The target is an antibiotic biosynthesis monooxygenase from Actinomycetota.

Target sequence: MSYLNVFRYTLREDCDVAAYDALAVEMYSLAATNTEYEFESIERVAESEHSGVVLERFGSLEGARRWAKCPEHRAAMKRGRAEFYESYAGMGAVLDHEYHFDRATNTSQRSTFAE

Starting nanobody, numbered sequentially along the chain: QVQLVESGGGSVQAGGSLRLSCAASGNTGKLKILGWFRQAPGKEREGVAALIKDSGNTYYADSVKGRFTVSLDNAKNTVYLQMNSLKPEDTALYYCAATPFLFLDKVLSDLIYLYWGQGTQVTVSA

Structure prediction before any mutation:
């Protein structure tokens, strides 16, 4: 069952934002190119240059847990706490359903994952 | 894995037009953004145009707005770059690029693009 992790972050005002973005992309590339993590997608909604929300989708809770335990990912999070983050918070959930409306194509769809 | 293959490059006089094509193959279902980049000799690679696959929204560098159009044929998994009113300064190696990462604030930044083509040369003569 699909799993969603929501990660909200705020960066230190004086940090190297370009280096943070490079590290983030490096980690998502590692997740996306290794099937063991069951990585499906990421969307970043930037609030400012120094803040945003990330929606990370995995094929299962188990895939997300393997990603959480990945040594390279853990090292990157440690570096993030040391060099980049002012704060962050996250929450994870198994997806119950999703839906989509597109006015241009006049489509409306709903998928239920649990039941 | 995703493979991207560009075609349609060539030589043209200033004021002319070219249409670049990029055929995508492999595991393309996860892709979110399709983009065109270019690199002129002695310059850094720069974003030219991008298209958000789900919404169809398009983005352009200021230097090409009104002259270039990016589009997608979903049935063929092919993205196009229509280049009109070409100028000598448009001469560059043009790359097709794609990413599963939906970073709307970085759509023209090569940082977020995971997959790249080999490039096709566009040469515009005065």
């Amino acid at each position: 069952m699909s799993y969603l992790n929501v990660f909200r972050y705020t960066l230190r005002e004086d940090c190297d934002v370009a280096a943070y973005d490079a590290l983030a992309v490096e980690m998502y590339s590692l997740a996306a190119t290794n099937t063991e993590y069951e990585f499906e997608s990421i969307e970043r909604v930037a609030e400012s240059e120094h803040s945003g929300v990330v929606l990370e989708r995995f094929g299962s809770l188990e895939g997300a847990r393997r990603w959480a335990k990945c040594p390279e990912h853990r090292a990157a999070m440690k570096r993030g706490r040391a060099e980049f983050y002012e704060s962050y918070a996250g929450m994870g959930a198994v997806l119950d359903h999703e839906y989509h409306f597109d006015r241009a194509t006049n489509t409306s769809q709903r998928s239920t994952f649990a039941e | 894995q995703v493979q991207l293959v560009e075609s349609g490059g060539g030589s043209v006089q200033a004021g002319g037009s070219l249409r670049l094509s990029c055929a995508a193959s492999g595991n393309t279902g996860k892709l979110k953004i399709l983009g065109w980049f270019r690199q002129a000799p002695g310059k850094e690679r720069e974003g030219v145009a991008a298209l958000i696959k789900d919404s169809g929204n398009t983005y352009y560098a200021d230097s090409v707005k009104g002259r270039f159009t990016v589009s997608l044929d979903n049935a063929k998994n092919t993205v196009y770059l229509q280049m009109n009113s070409l100028k000598p300064e448009d001469t560059a190696l043009y790359y097709c690029a794609a990413t599963p990462f939906l970073f709307l604030d970085k759509v023209l930044s090569d940082l977020i693009y995971l997959y790249w083509g080999q490039g096709t040369q566009v040469t515009v003569s005065a």

Every structure and outcome here comes from computer prediction, and none has been measured in an experiment.

What happens when the binder takes G29S in CDR1 and N57T in CDR2? Predicted binding is essentially unchanged. Neither position keeps a steady contact with the target before or after, which probably explains the indifference. The starting design remains the parent, the best so far, on which each round builds.

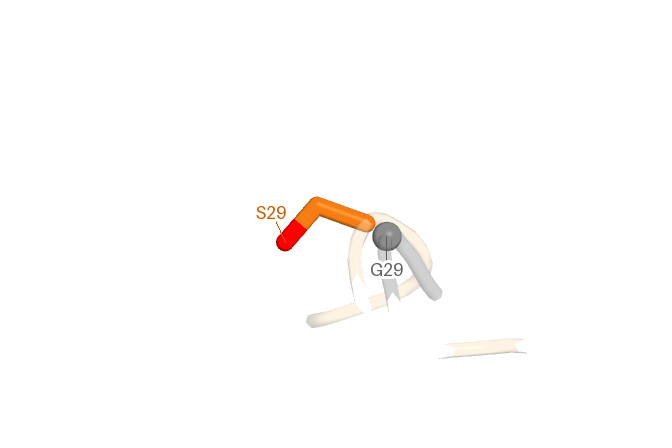
G29S has no target residue near enough to draw; close-ups show the old side chain in gray, the new in orange and target residues in blue. Here and below, any dashes link polar atoms that lie close in one sampled model; the text counts only contacts that most of the models share.

How does F103L, in CDR3, fare? It is predicted to be advantageous. The binder's Phe103 lies against the target's helical Tyr28 and strand residues Ile42 and Arg44. Leucine keeps the position hydrophobic and still meets Tyr28 and Arg44, but no longer Ile42. The contacts alone do not explain the gain. This design becomes the parent.

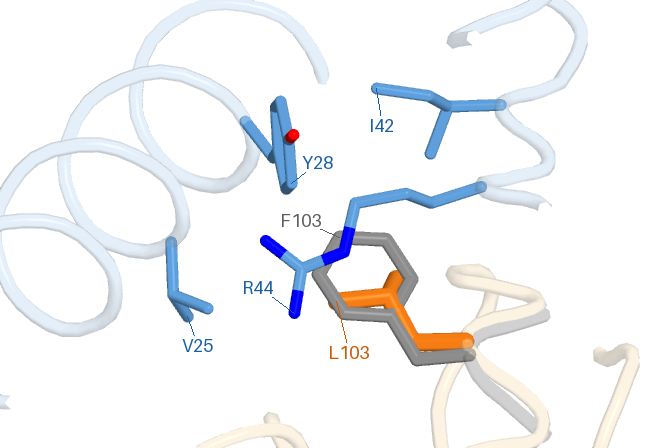
F103L with target residues Val25, Tyr28, Ile42 and Arg44.

What follows from D105E and L111M, both in CDR3? The design is predicted to bind more weakly. The binder's Glu105 preserves aspartate's salt bridge to target Arg44 and its contact with Ala46. Met111 still rests on the target helix at Asp21 and Val25, but loses Ala22. Longer, more flexible side chains may cost more to hold in place, though neither substitution can be singled out. Both are dropped.

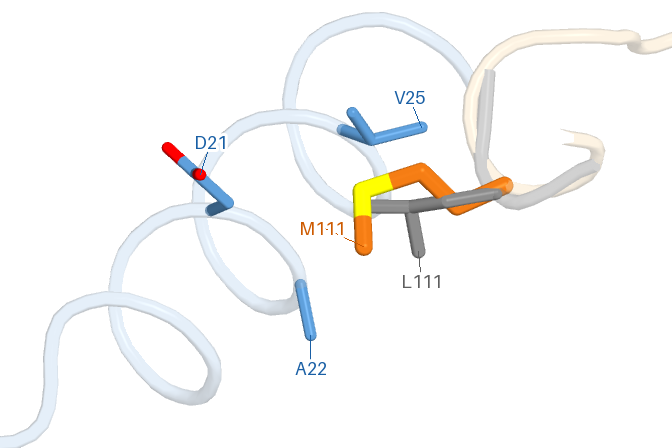
L111M with target residues Asp21, Ala22 and Val25.

Suppose CDR3 takes L103E and L114T? The result is a large predicted loss. In the parent, Leu103 sits against target Tyr28 and Arg44, and Leu114 against Thr33. The variant cannot be placed reliably on the target, so its contacts are uncertain. Both substitutions replace leucine with something more polar, plausibly weakening hydrophobic packing. The parent stays.

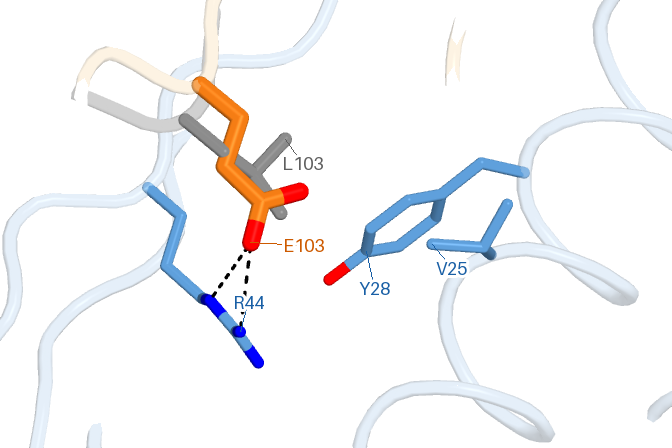
L103E with target residues Val25, Tyr28 and Arg44.

What do P100G and K106R do in CDR3? Together they are predicted to be very damaging. The binder's Pro100 grazes target Phe39 and Ile42, while glycine grazes only Ile42, and neighboring binder residue Phe101 loses target Phe39. Arg106 keeps lysine's salt bridge to target Asp21 and adds one to Glu49, but comes close to the like-charged Arg44. Repulsion, a looser loop without proline, or both could outweigh the new bridge. Neither is kept.

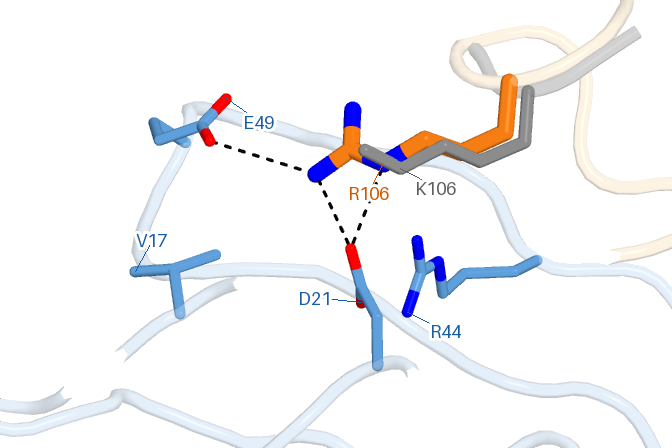
K106R with target residues Val17, Asp21, Arg44 and Glu49.

How does CDR3 respond to L103N with L111I? Predicted binding is sharply reduced. The parent's Leu103 covers target Tyr28 and Arg44, and its Leu111 covers Asp21, Ala22 and Val25, but the variant has no dependable binding arrangement. Asparagine is near leucine in size yet polar, while isoleucine branches closer to the backbone. Either could disturb packing, and both are discarded.

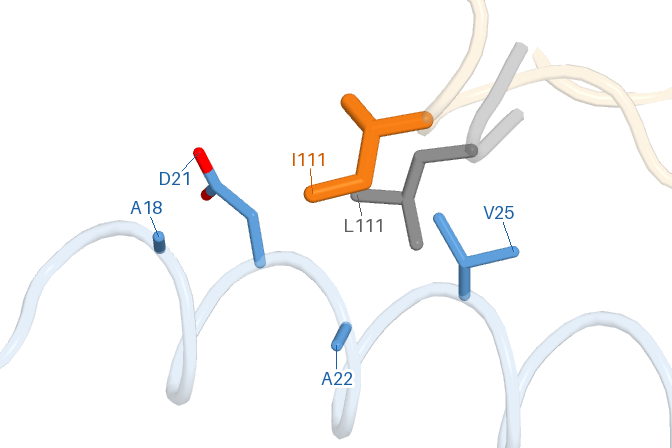
L111I with target residues Ala18, Asp21, Ala22 and Val25.

What does L103E do alone? It is predicted to bind far worse. Leucine's contacts with target Tyr28 and Arg44 again give way to an uncertain complex, so this substitution is enough for a large loss without L114T. Although the nearby arginine is positive, the site appears to need a nonpolar surface rather than an opposite charge. The parent keeps Leu103.

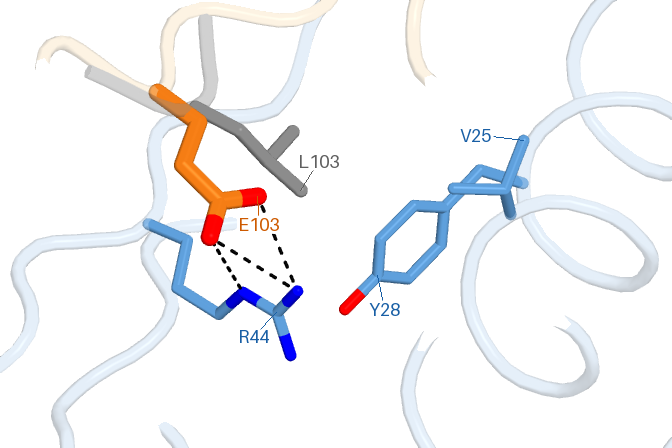
L103E alone, with target residues Val25, Tyr28 and Arg44.

And L102F with L114I, both in CDR3? This pair brings a predicted loss. Like leucine, the binder's Phe102 forms backbone hydrogen bonds with target Ile42 and Arg44 and lies against Glu43, so the ring adds no new partner. Ile114 gives up leucine's contact with target Thr33 and only brushes Ser29. That looser contact may contribute, but the two effects are not separated. The parent stands.

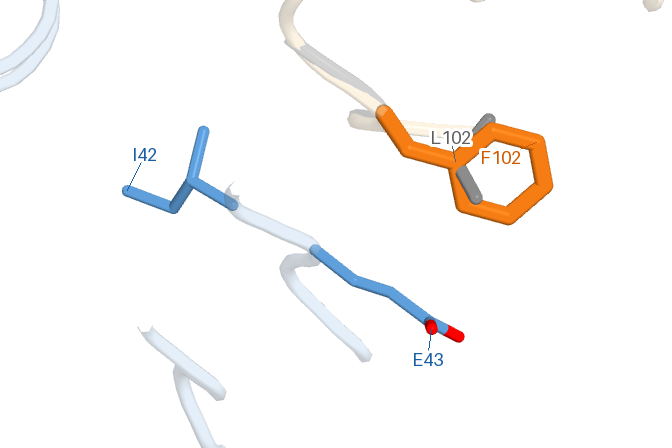
L102F with target residues Ile42 and Glu43.

What comes of F101M and I112V in CDR3? The variant is predicted to bind worse. The binder's Phe101 spans target Tyr28, Ser29, Ala32, Phe39 and Ile42, from helix to strand. Methionine retains Tyr28 and Ile42 and reaches Val25, but releases the others. Binder position 112 only skims target Val25 with either side chain. Methionine's flexibility could be a cost, though the shorter valine might also support the loop less well. Neither carries forward.

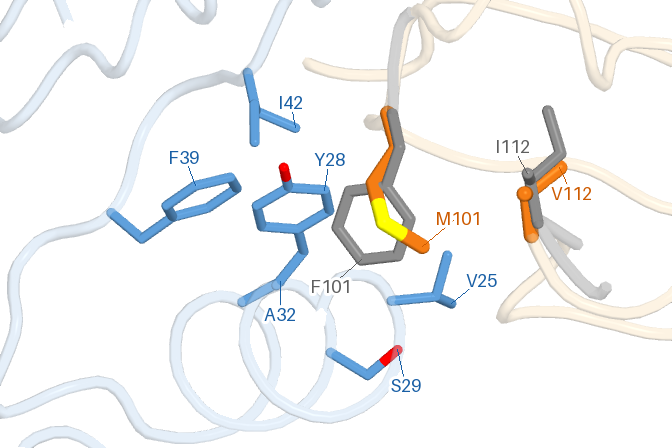
F101M and I112V with target residues Val25, Tyr28, Ser29, Ala32, Phe39 and Ile42.

What is the effect of K32Q in CDR1? It is predicted to be tolerated, with no clear gain. Both lysine and glutamine make only glancing contact with target Ser41, so removing the charge apparently sacrifices little. The parent retains Lys32.

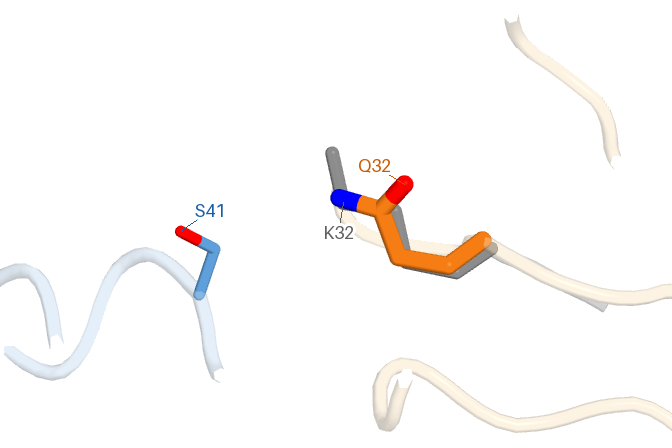
K32Q with target residue Ser41.

Where do L111I and L114K take CDR3? Predicted binding is reduced. The binder's Ile111 keeps only Ala22 of leucine's target partners, losing Asp21 and Val25, and Lys114 leaves Thr33 without finding a steady replacement. Elsewhere, binder Leu104 gains a backbone hydrogen bond with target Arg44, but binder Lys30 and Phe101 both lose target Phe39. A poorer fit along the helix may shift the whole interface. The pair is set aside.

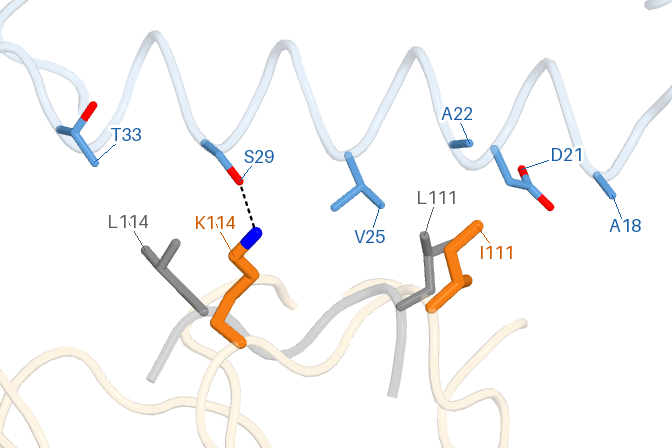
L111I and L114K with target residues Ala18, Asp21, Ala22, Val25, Ser29 and Thr33.

What about K30N in CDR1 with L102V in CDR3? The combination is predicted to be damaging. The binder's Lys30 donates a hydrogen bond to the backbone of target Phe39, whereas the shorter asparagine merely brushes Glu40. Val102 preserves the backbone bonds to target Ile42 and Arg44 and the contact with Glu43. Lost reach at position 30 is a plausible cause, though it is not tested alone. The parent is retained.

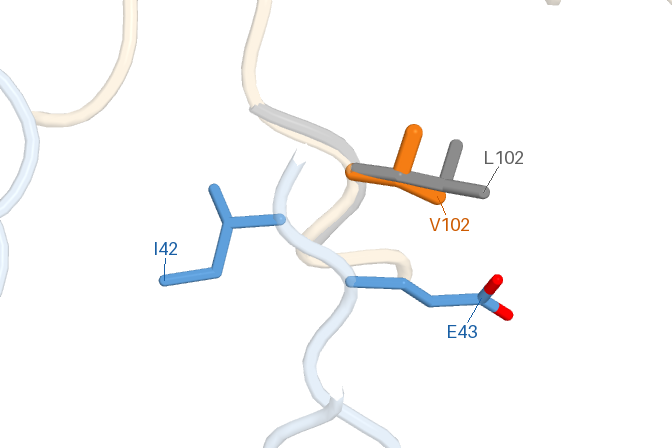
L102V with target residues Ile42 and Glu43.

How do N57T in CDR2 and P100F in CDR3 compare with the parent? They are predicted to bind more weakly. Binder position 57 still has no steady target contact. Phe100 trades proline's light touch on target Phe39 and Ile42 for an equally light one on Ala32 and Ile42. Since N57T appeared harmless in the first round, suspicion falls on losing proline, which may shape the loop. Both substitutions are dropped.

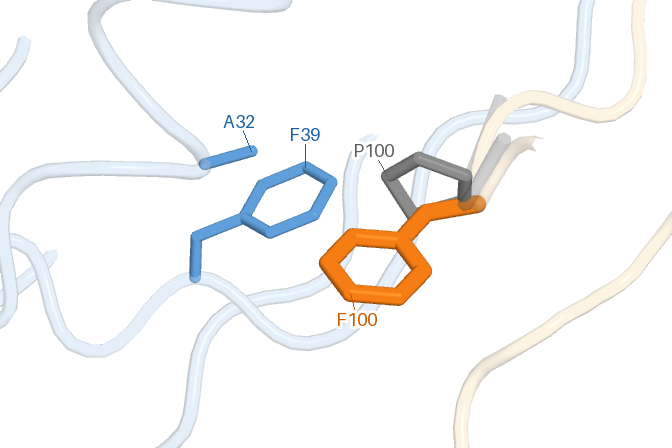
P100F with target residues Ala32 and Phe39.

What happens with L103F and L104D in CDR3? Predicted binding is improved. The restored Phe103 adds target Val25 and Ile42 to leucine's Tyr28 and Arg44. Where binder Leu104 hardly reached target Arg44, Asp104 pairs with its backbone, rests against Val45 and hydrogen-bonds to the backbone of Ala46. Binder Lys30 also gains target Glu40, and binder Lys32 and Pro100 settle against target Ser41, while binder Leu111 loses target Ala22. Because leucine earlier beat phenylalanine at 103, the gain may come from firmer strand pairing with Asp104, or from the two substitutions cooperating. Both enter the new parent.

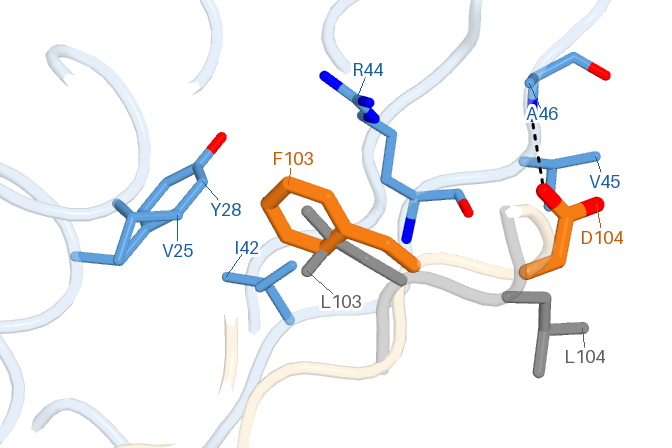
L103F and L104D with target residues Val25, Tyr28, Ile42, Arg44, Val45 and Ala46.

What results from K32R in CDR1 and F101L in CDR3? There is a predicted gain. The binder's Arg32 exchanges lysine's contact with target Ser41 for a salt bridge to Glu43. Leu101 meets target Val25, Tyr28 and Ile42, giving up the ring's Ser29, Ala32 and Phe39. Binder Pro100 loses its contact with target Ser41 and a backbone bond to Ile42, and binder Leu114 leaves target Thr33. Methionine at 101 had the same partners as leucine in a design that fared worse, so the salt bridge is an appealing explanation, though neither substitution is isolated. This becomes the parent.

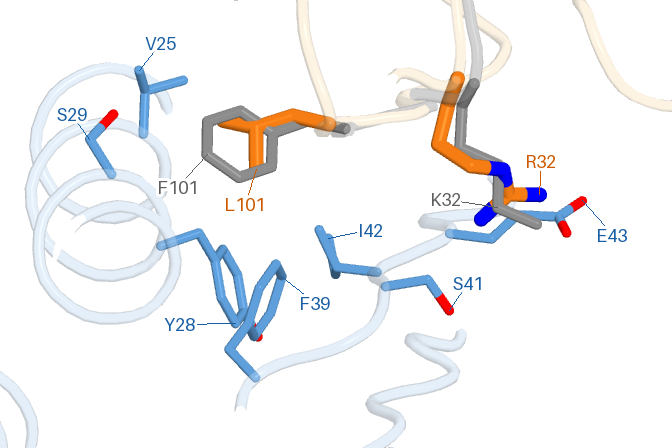
F101L and K32R with target residues Val25, Tyr28, Ser29, Phe39, Ser41, Ile42 and Glu43.

How does L111D, in CDR3, perform? It is predicted to bind worse. The binder's Leu111 lies against target Asp21 and Val25, whereas aspartate only grazes Val25, and binder Lys30 loses target Glu40. A short, acidic side chain probably suits neither the hydrophobic valine nor the negative Asp21. Leucine stays.

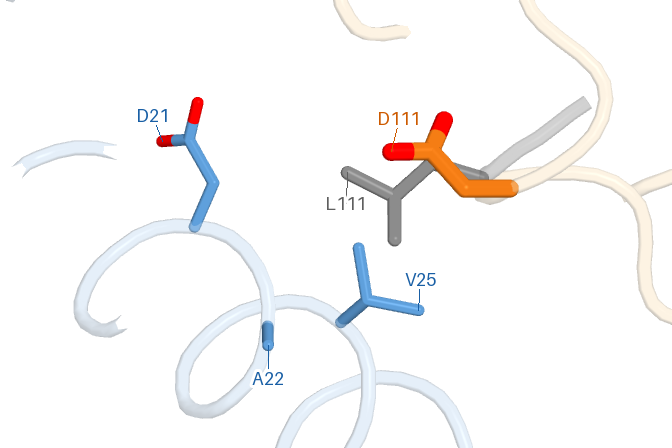
L111D with target residues Asp21, Ala22 and Val25.

What does D105K do in CDR3? It causes a large predicted loss. The binder's Asp105 forms a salt bridge with target Arg44 and contacts Ala46, while lysine holds nothing steadily. Binder Asp104 also loses target Val45, and binder Leu111 loses target Asp21. New contacts from binder Gln1, Pro100 and Leu101, to the target's Thr33 backbone, Ser41 and Phe39 respectively, do not compensate. Reversing the charge likely turns attraction to Arg44 into repulsion. The parent keeps Asp105.

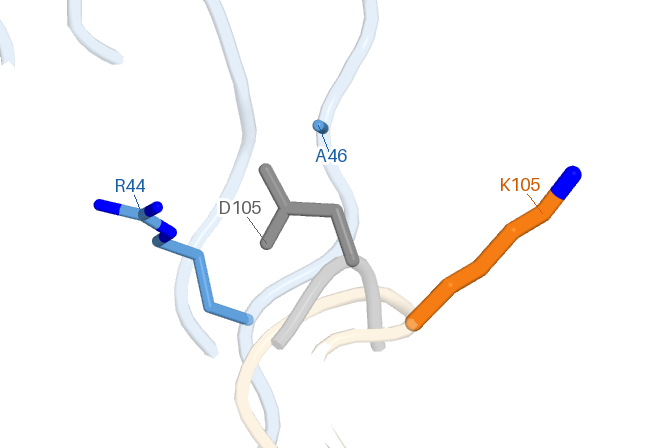
D105K with target residues Arg44 and Ala46.

And S55N in CDR2? Predicted binding is about the same. Serine skims target His100 and Asp102, and asparagine skims only Asp102, so this small polar swap seems too peripheral to matter. It is not carried forward.

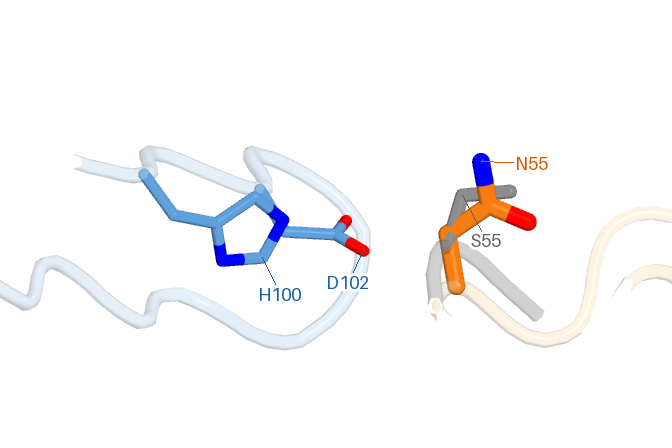
S55N with target residues His100 and Asp102.

The best design overall comes from round 15 and differs from the start by K32R, F101L and L104D. It is predicted to bind far more tightly, with a confidently modelled interface.

Final sequence: QVQLVESGGGSVQAGGSLRLSCAASGNTGKLRILGWFRQAPGKEREGVAALIKDSGNTYYADSVKGRFTVSLDNAKNTVYLQMNSLKPEDTALYYCAATPLLFDDKVLSDLIYLYWGQGTQVTVSA

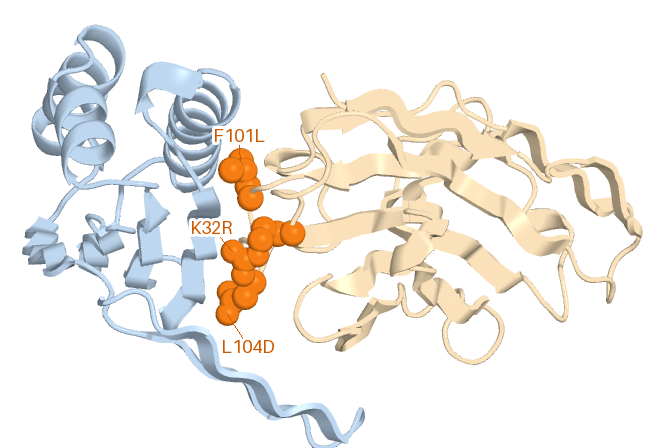
The final complex, with the target in pale blue, the binder in pale orange and side chains that differ from the start as orange spheres.

The predictions favor a CDR3 that pairs with the target strand at Ile42 to Ala46 while covering the adjacent helix. Binder Leu102 and Asp104 supply the hydrogen bonds along that strand. Binder positions 101 and 103 suit hydrophobic side chains against target Val25, Tyr28 and Ile42, with leucine and phenylalanine the best combination seen. Binder Leu111 and Leu114 extend the cover along the helix, and Pro100 appears worth keeping for loop shape.

Around this core, the predictions favor matched charges: binder Asp105 with target Arg44, binder Lys106 with target Asp21, and binder Arg32 with target Glu43. Binder Lys30 provides the reach to the backbone of target Phe39, while binder positions 29, 55 and 57 seem to tolerate modest changes. The clearest things to avoid in the binder are acidic side chains at 103 and 111 and a positive charge at 105. Asparagine at 103, arginine at 106 and replacements for Pro100 or Leu114 also look unfavorable, although each was tried only alongside another substitution.